# Variants of a minibinder against the DUF3718 domain-containing protein from Shewanella

The target is the DUF3718 domain-containing protein from Shewanella, possibly one domain of a longer chain.

Target sequence: MKKVMTLTVLIFTSLAFNATAAMDPNIEQTLIKVCKTAMSDNIYKFNKTMMENKINKRRIFPRLVCNGESFHEFAISNGANRIAKKIAPFVKGETSITDLVMNNTSPKVLPVTF

Starting binder sequence: SILRFRMKMSEDQLLSFMEQILSENPDVKSIEITEYKGSRLSAKMIDKKGQPKSKSEIFDIVMKVLIENGLEDDFDPLDDDEPDSSN

The structures are models, and whether each change helps or harms binding is likewise a computed prediction that no experiment has confirmed.

## 1. D79E

The first replacement exchanges one acid for another, D79E, in the binder's long C-terminal loop. In the starting design, which is the first running best, D79 makes only slight contact with target residues I55, N56 and K57.

In the D79E variant, the interaction with the target is predicted to be preserved, at about the level of the running best. The starting design is therefore kept. In the model, E79 packs against I55 of the target. The negative charge is unchanged and the side chain is only slightly longer, which may be why so little changes.

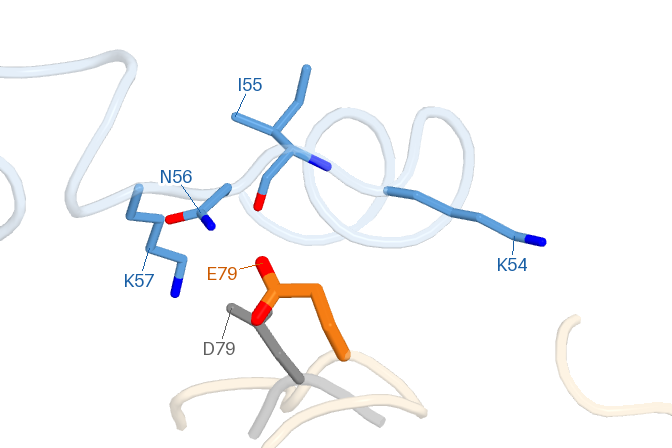
D79E in close-up, with the old side chain in gray, the new one in orange and target residues K54, I55, N56 and K57 in blue. Throughout, dashed lines are the polar contacts of just the one model drawn; the description keeps to bonds found in a majority of the models.

## 2. E72P

E72 lies in the loop that follows helix 2 of the binder. It packs on I43 and R82 of the target and forms a salt bridge with R82. The replacement is E72P.

Under E72P, the predicted affinity of this binder moves downward, and the starting design remains the running best. The variant's placement on the target is not modelled reliably, so its new contacts cannot be described. A plausible reason for the loss is that proline carries no charge and cannot form a salt bridge with R82.

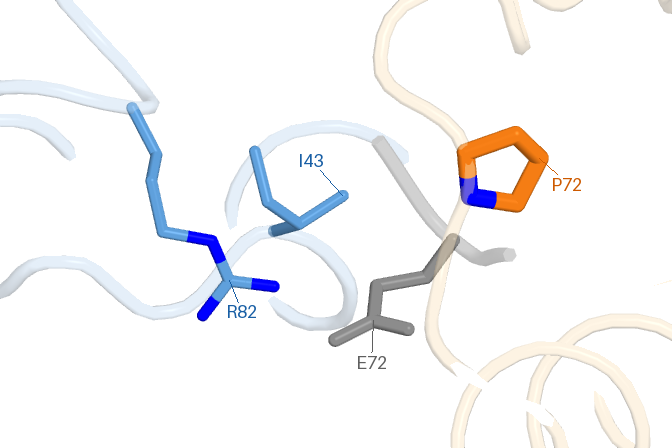
E72P in close-up, with the variant laid onto the earlier design's pose and target residues I43 and R82 drawn.

## 3. D60M

D60 sits on helix 2 of the binder, where it hydrogen-bonds to Y44 of the target and forms a salt bridge with K48. The replacement, D60M, puts a flexible, largely nonpolar side chain in its place.

D60M vs. the running best (predicted binding): advantage to the running best, which is carried forward unchanged. Here too the model gives no dependable position for the variant, so any contacts of M60 remain unknown. Methionine has no charge to offer K48, and the loss of that pairing probably contributes to the result.

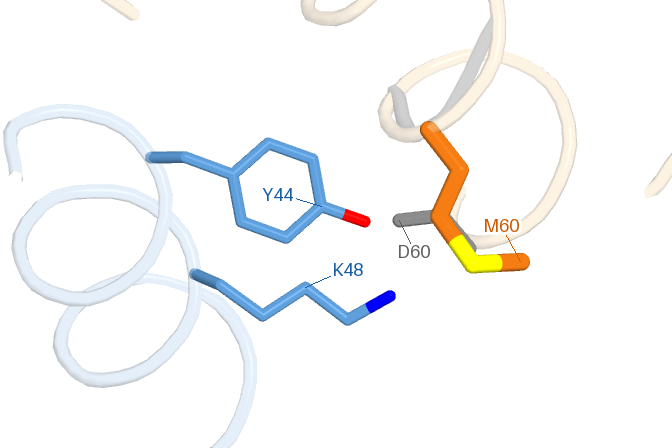
D60M in close-up, with the variant laid onto the earlier design's pose and target residues Y44 and K48 drawn.

## 4. D76M

D76 is in the C-terminal loop, and its contact with the target is a salt bridge to K86. The replacement D76M removes the charge and adds a longer, nonpolar side chain.

What happens to predicted binding with D76M is that it stays put, and the starting design is retained. In the variant, M76 no longer pairs with K86 but packs on F90 of the target. This new nonpolar contact may compensate for the lost salt bridge.

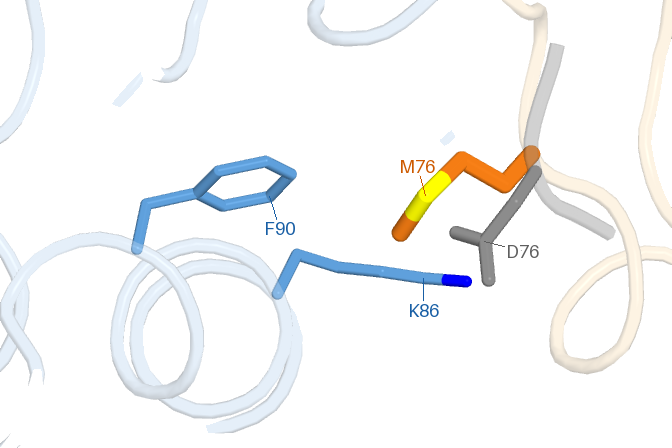
D76M in close-up, with target residues K86 and F90 drawn.

## 5. F59L and D60L

This variant changes two neighboring residues on helix 2. F59 packs on Y44, N47, K48 and M51 of the target, while D60 hydrogen-bonds to Y44 and forms a salt bridge with K48. Both become leucine.

Introduced into the binder together, F59L and D60L give an affinity that is predicted to be compromised, so the running best does not change. The model does not settle on a trustworthy pose for the variant. The pair removes both an aromatic ring and a negative charge from the helix, and this variant alone cannot show which of the two losses matters.

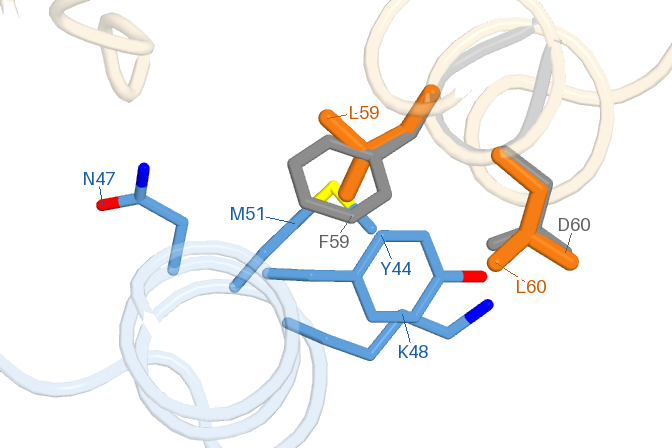
F59L and D60L in close-up, with the variant laid onto the earlier design's pose and target residues Y44, N47, K48 and M51 drawn.

## 6. D76G

The next variant returns to D76, the loop residue paired with K86 of the target. The replacement D76G removes the side chain altogether.

In the D76G variant, the interaction with the target is predicted to be weakened, and the starting design is still carried forward. No reliable pose is available for the variant. Glycine has neither the charge to pair with K86 nor the bulk to pack on a neighbor as M76 does, which may explain why these two uncharged replacements fare differently.

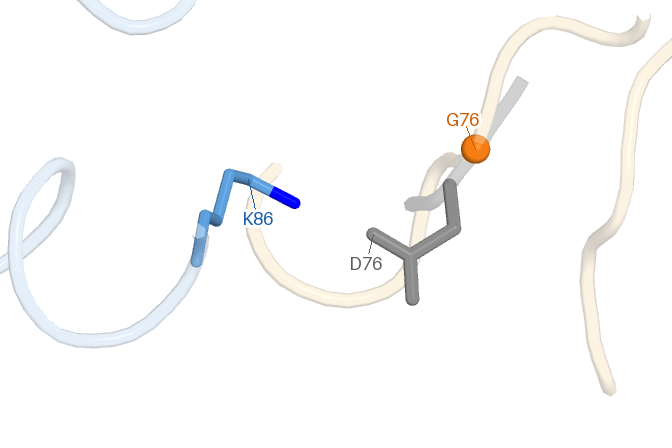
D76G in close-up, with target residue K86 drawn.

## 7. E19K

E19 lies on helix 1 of the binder and has no lasting contact with the target. The replacement E19K reverses its charge.

Under E19K, the predicted affinity of this binder moves upward by a large margin. The variant becomes the running best, and K19 is carried into everything that follows. Yet K19 has no lasting contact with the target either, and no other contact is seen to change. The modelled interface therefore does not explain the gain.

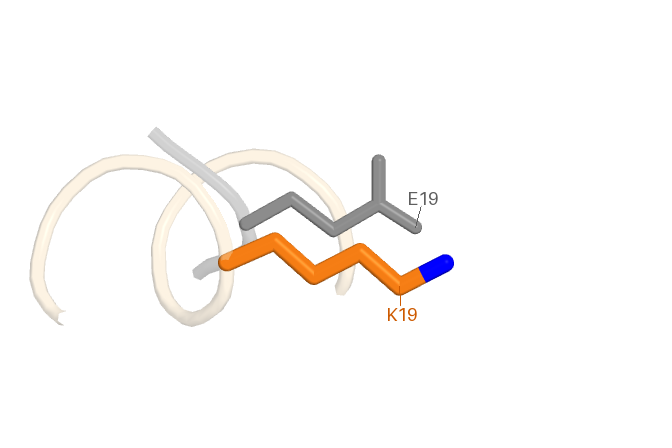
E19K in close-up, with no target residue close enough to be drawn.

## 8. D60L

D60L is now tested alone, in the background that carries K19. As before, D60 on helix 2 hydrogen-bonds to Y44 of the target and forms a salt bridge with K48.

D60L vs. the running best (predicted binding): a large advantage to the running best, which is kept. The variant's pose is again too uncertain to read contacts from. Like methionine, leucine is nonpolar and cannot answer the charge of K48, a likely reason for both losses at this position. The result also shows that D60L is harmful in the predictions without any change at F59.

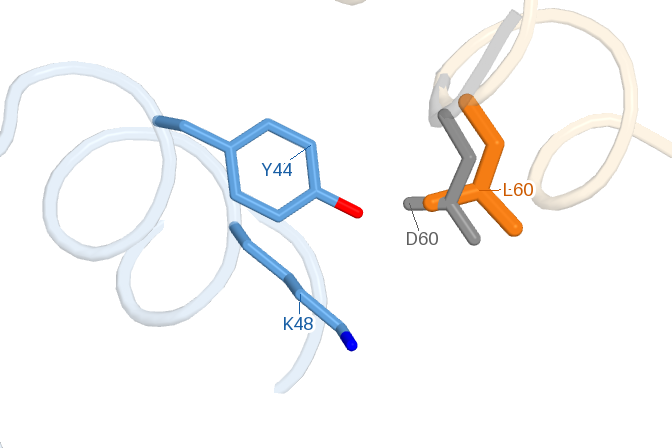
D60L in close-up, with target residues Y44 and K48 drawn.

## 9. Q13E and Y36G

Two replacements are made together, both away from the interface. Q13 is on helix 1 and Y36 on strand 2 of the binder, and neither has a lasting contact with the target. Q13E adds a negative charge, and Y36G removes a large aromatic side chain.

What happens to predicted binding with Q13E and Y36G is that it goes up. Both replacements are carried forward in the new running best. Neither new residue touches the target in a lasting way, but D79 now packs on N56 and K57 and hydrogen-bonds to the backbone of K57. How such distant changes would lead to this is not evident from the contacts, and the gain cannot be divided between the two.

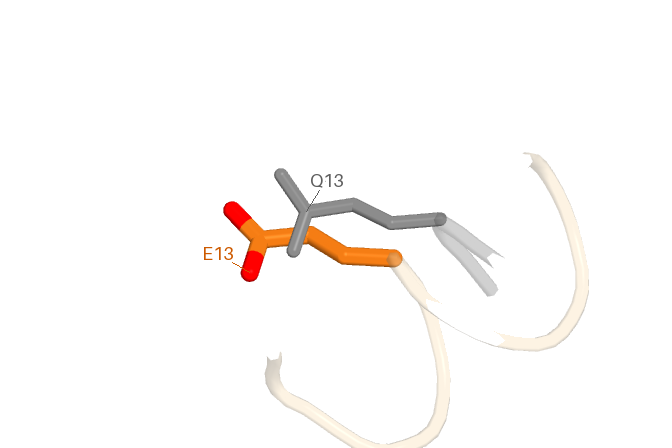
Q13E in close-up, with no target residue close enough to be drawn.

## 10. D79H

In the new running best, D79 is much more engaged than it was at the start. It packs on N56 and K57 of the target, hydrogen-bonds to the backbone of K57 and R58, and forms a salt bridge with K57. The replacement is D79H.

Introduced into the binder, D79H gives an affinity that is predicted to be severely compromised, and D79 is retained. H79 moves its contacts to K54, packing on it and hydrogen-bonding to its backbone. D76 switches its salt bridge from K86 to K57, while D81 loses its hydrogen bond to N56 and its salt bridge with R58. The loss of a negative charge among the target's basic residues is a likely factor.

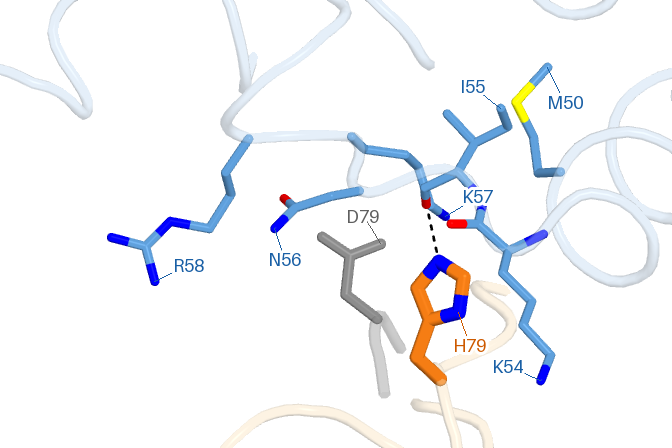
D79H in close-up, with target residues M50, K54, I55, N56, K57 and R58 drawn.

## 11. D79N

D79N is a subtler replacement at the same position. Asparagine is close to aspartate in size but is neutral, so the variant tests the charge of D79 with little change in bulk. The old contacts are those just described, with N56, K57 and R58 of the target.

In the D79N variant, the interaction with the target is predicted to be weakened, and the running best stands. N79 packs on K54 and hydrogen-bonds to the backbone of I55. As with D79H, D76 pairs with K57 instead of K86, and D81 loses its contacts with N56 and R58. Since size hardly changes, the missing charge is the simplest explanation.

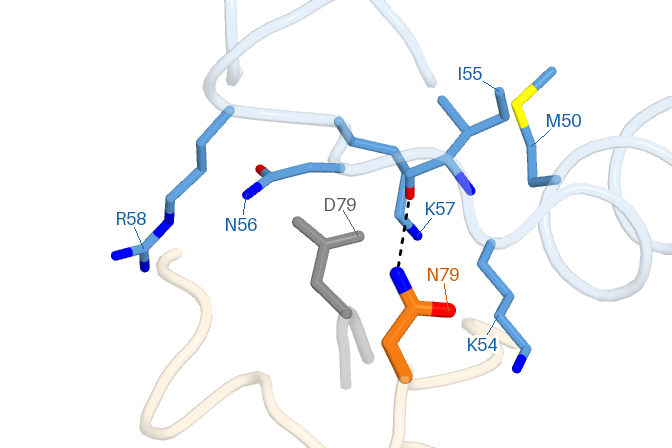
D79N in close-up, with target residues M50, K54, I55, N56, K57 and R58 drawn.

## 12. D76E

At D76, which pairs with K86 of the target, the replacement D76E keeps the negative charge and lengthens the side chain.

Under D76E, the predicted affinity of this binder moves sharply downward, and D76 is kept. E76 forms its salt bridge with K57 rather than K86. F75 gains packing on N47, but D79 no longer packs on N56 and K57 and loses its hydrogen bond to the backbone of R58. The longer acid may compete with D79 for the same part of the target, so having the right charge is not enough here.

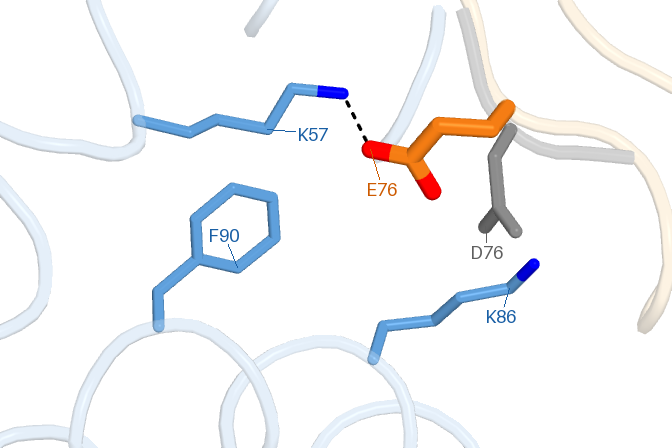
D76E in close-up, with target residues K57, K86 and F90 drawn.

## 13. P77L

P77 is in the C-terminal loop. Its side chain packs on N47 of the target, and its backbone hydrogen-bonds to K57. The replacement P77L introduces a larger, more flexible nonpolar side chain.

P77L vs. the running best (predicted binding): advantage to the variant, which becomes the running best with L77 carried forward. L77 packs on M51 and keeps the backbone hydrogen bond to K57. F75 takes up packing on N47, while E82 no longer packs on R58. Contact between two nonpolar side chains, L77 and M51, is a reasonable source of the gain.

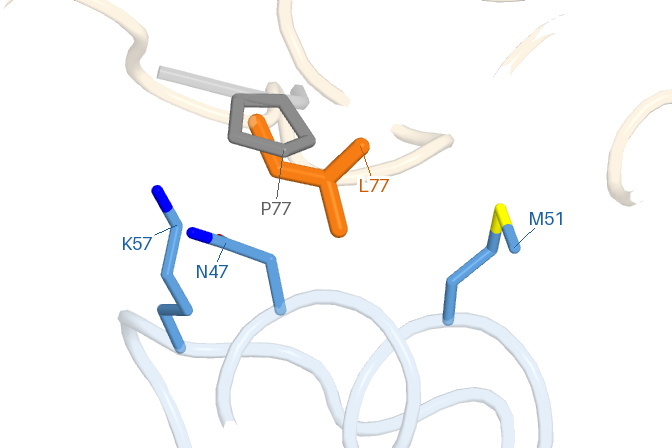
P77L in close-up, with target residues N47, M51 and K57 drawn.

## 14. D81K

D81, further along the same loop, hydrogen-bonds to N56 of the target and forms a salt bridge with R58. The replacement D81K reverses its charge.

What happens to predicted binding with D81K is that it goes down by a large margin, so D81 stays. K81 has no lasting contact with the target, and D79 also loses its hydrogen bond to the backbone of R58. Lysine and R58 are both positively charged, and repulsion between them probably replaces the former attraction.

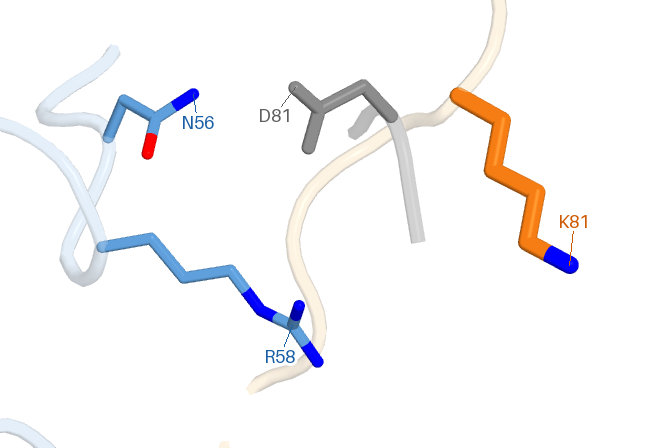
D81K in close-up, with target residues N56 and R58 drawn.

## 15. D81T

D81T tests the same position with a small, neutral, polar residue in place of the acid that contacts N56 and R58 of the target.

Introduced into the binder, D81T gives an affinity that is predicted to be compromised, though less severely than with D81K. The running best is unchanged. T81 has only a faint contact with N56, and D79 again loses its hydrogen bond to the backbone of R58, although L77 gains packing on N47. Threonine does not repel R58, but it cannot form a salt bridge with it either, which fits the smaller loss.

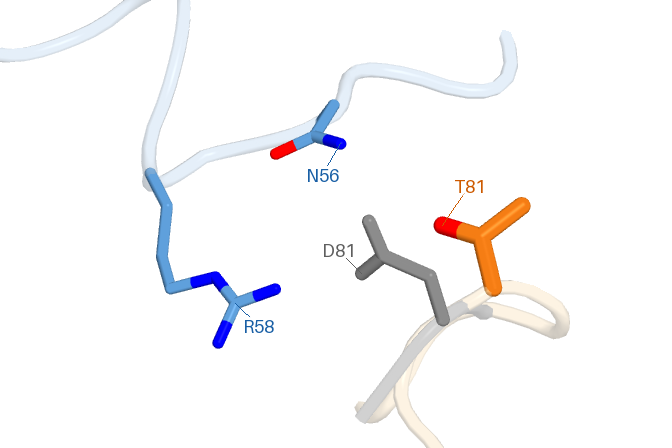
D81T in close-up, with target residues N56 and R58 drawn.

## 16. D76W

D76W replaces the acid paired with K86 of the target by the largest aromatic side chain.

In the D76W variant, the interaction with the target is predicted to be preserved, and with no clear gain the running best is retained. W76 packs on K86 and P89. Elsewhere, L77 gains packing on N47 and D79 a salt bridge with K57. As with D76M, a large side chain that finds new packing may make up for the lost salt bridge.

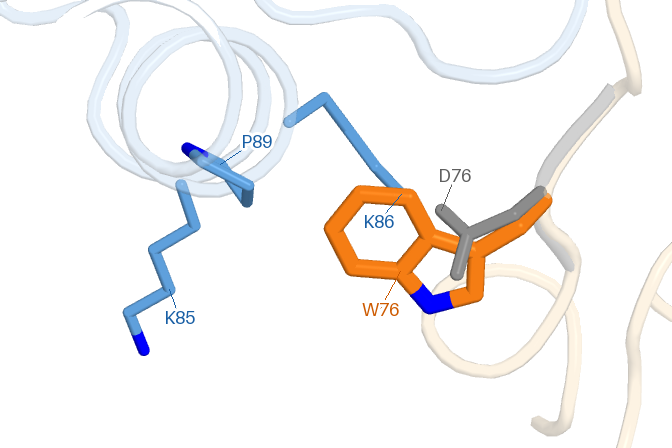
D76W in close-up, with target residues K85, K86 and P89 drawn.

## 17. S42E and E82L

This variant combines two replacements. S42, on strand 3 of the binder, has no lasting contact with the target, and E82, in the C-terminal loop, has a marginal one with R58. S42E adds a negative charge, and E82L removes one.

Under S42E and E82L, the predicted affinity of this binder moves downward, and neither replacement is kept. Neither new residue has a lasting contact with the target. D79 loses its hydrogen bond to the backbone of R58, and D81 loses its salt bridge with R58. Removing the acid at position 82 could weaken the attraction to R58, but with two changes made at once this remains uncertain.

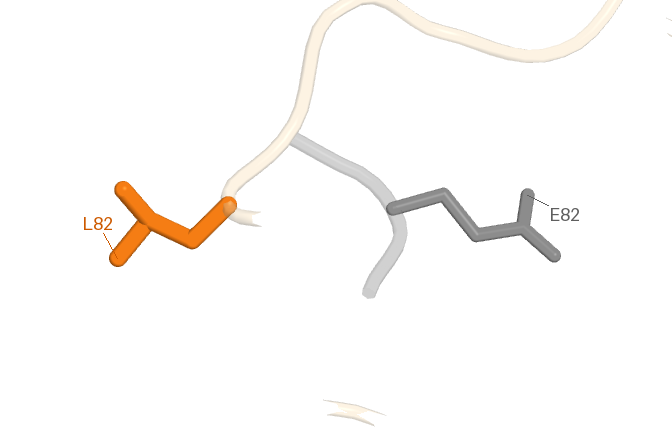
E82L in close-up, with the old binder laid onto the variant's pose and no target residue close enough to be drawn.

## 18. D79Q

In the current running best, D79 packs on N56 and K57 of the target and hydrogen-bonds to the backbone of K57 and R58. D79Q substitutes a longer, neutral side chain.

D79Q vs. the running best (predicted binding): advantage to the running best, and D79 is kept once more. Q79 makes only weak contact with M50, M51, I55 and K57, and D81 loses its salt bridge with R58. Glutamine, like asparagine, is polar but uncharged, so the missing negative charge is again a likely cause.

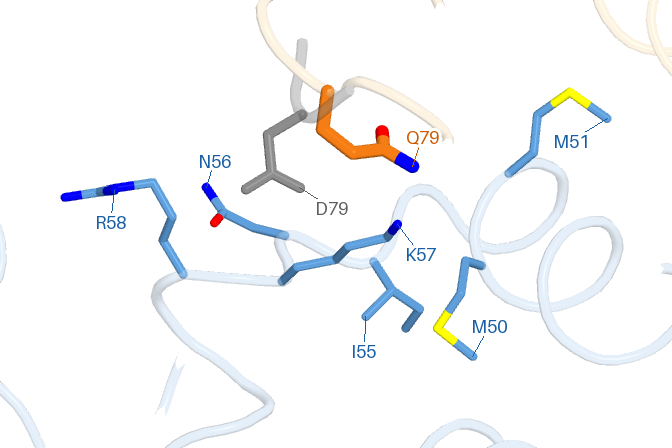
D79Q in close-up, with target residues M50, M51, I55, N56, K57 and R58 drawn.

## 19. F59L

F59L now appears without a change at D60. F59, on helix 2, packs on Y44, N47, K48 and M51 of the target.

What happens to predicted binding with F59L is that it stays put, and F59 is retained. L59 still packs on N47, K48 and M51 but no longer on Y44. S56 gains a hydrogen bond to K48, and L77 gains packing on N47. Leucine is also nonpolar and preserves most of the packing, which may be sufficient.

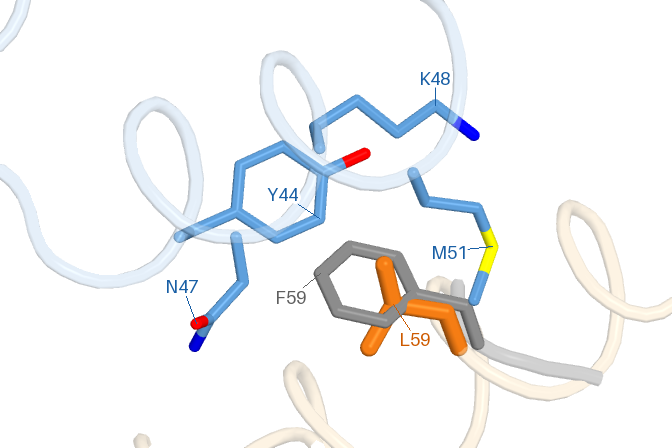
F59L in close-up, with target residues Y44, N47, K48 and M51 drawn.

## The final design

The overall best is the variant reached with P77L, which carries E19K, Q13E, Y36G and P77L. Its binding is predicted to be far better than that of the starting design.

Final binder sequence: SILRFRMKMSEDELLSFMKQILSENPDVKSIEITEGKGSRLSAKMIDKKGQPKSKSEIFDIVMKVLIENGLEDDFDLLDDDEPDSSN

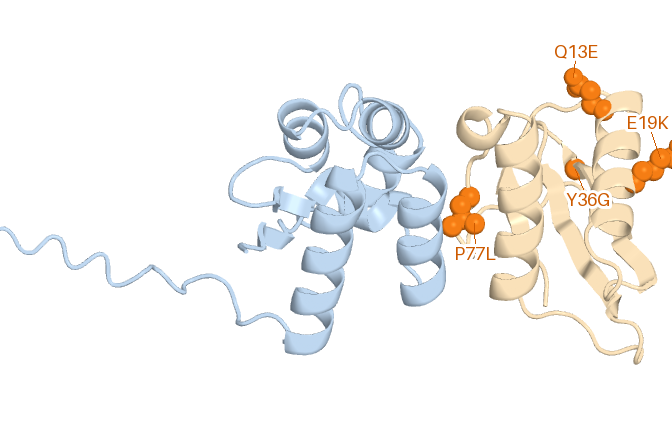
The whole final complex, with the target in pale blue, the binder in pale orange and the side chains that differ from the start shown as orange spheres.

## What this target asks of a binder

The modelled site is rich in basic residues, and the predictions favor acids placed to meet them. On helix 2, D60 faces Y44 and K48, and both nonpolar replacements tested alone are predicted to weaken binding. In the loop, E72 pairs with R82, and its one replacement, proline, also loses. D81 serves N56 and R58; a neutral residue is predicted to cost affinity there, and a positive one to cost more.

D79 also appears to need its negative charge once it is engaged with N56, K57 and R58, since histidine, asparagine and glutamine all lose. Glutamate tied, but only in the starting design, where D79 had little contact to lose.

D76 follows a different rule. Methionine and tryptophan hold level without the salt bridge to K86, glycine loses, and glutamate loses heavily while keeping the charge. The predictions favor aspartate or a large side chain that can pack, and advise against an empty position or a longer acid.

Nonpolar contact completes the interface around M51. Leucine is favored over proline at position 77, and position 59 accepts phenylalanine or leucine. K55, M63, D73 and F75 also contact the target in the model, but no replacement tests them.

Finally, the large gain with E19K and the further gain with Q13E and Y36G arise at positions without lasting target contact. The predictions favor exploring such positions too, although the contacts do not say why they help, and the separate effects of Q13E and Y36G remain unknown.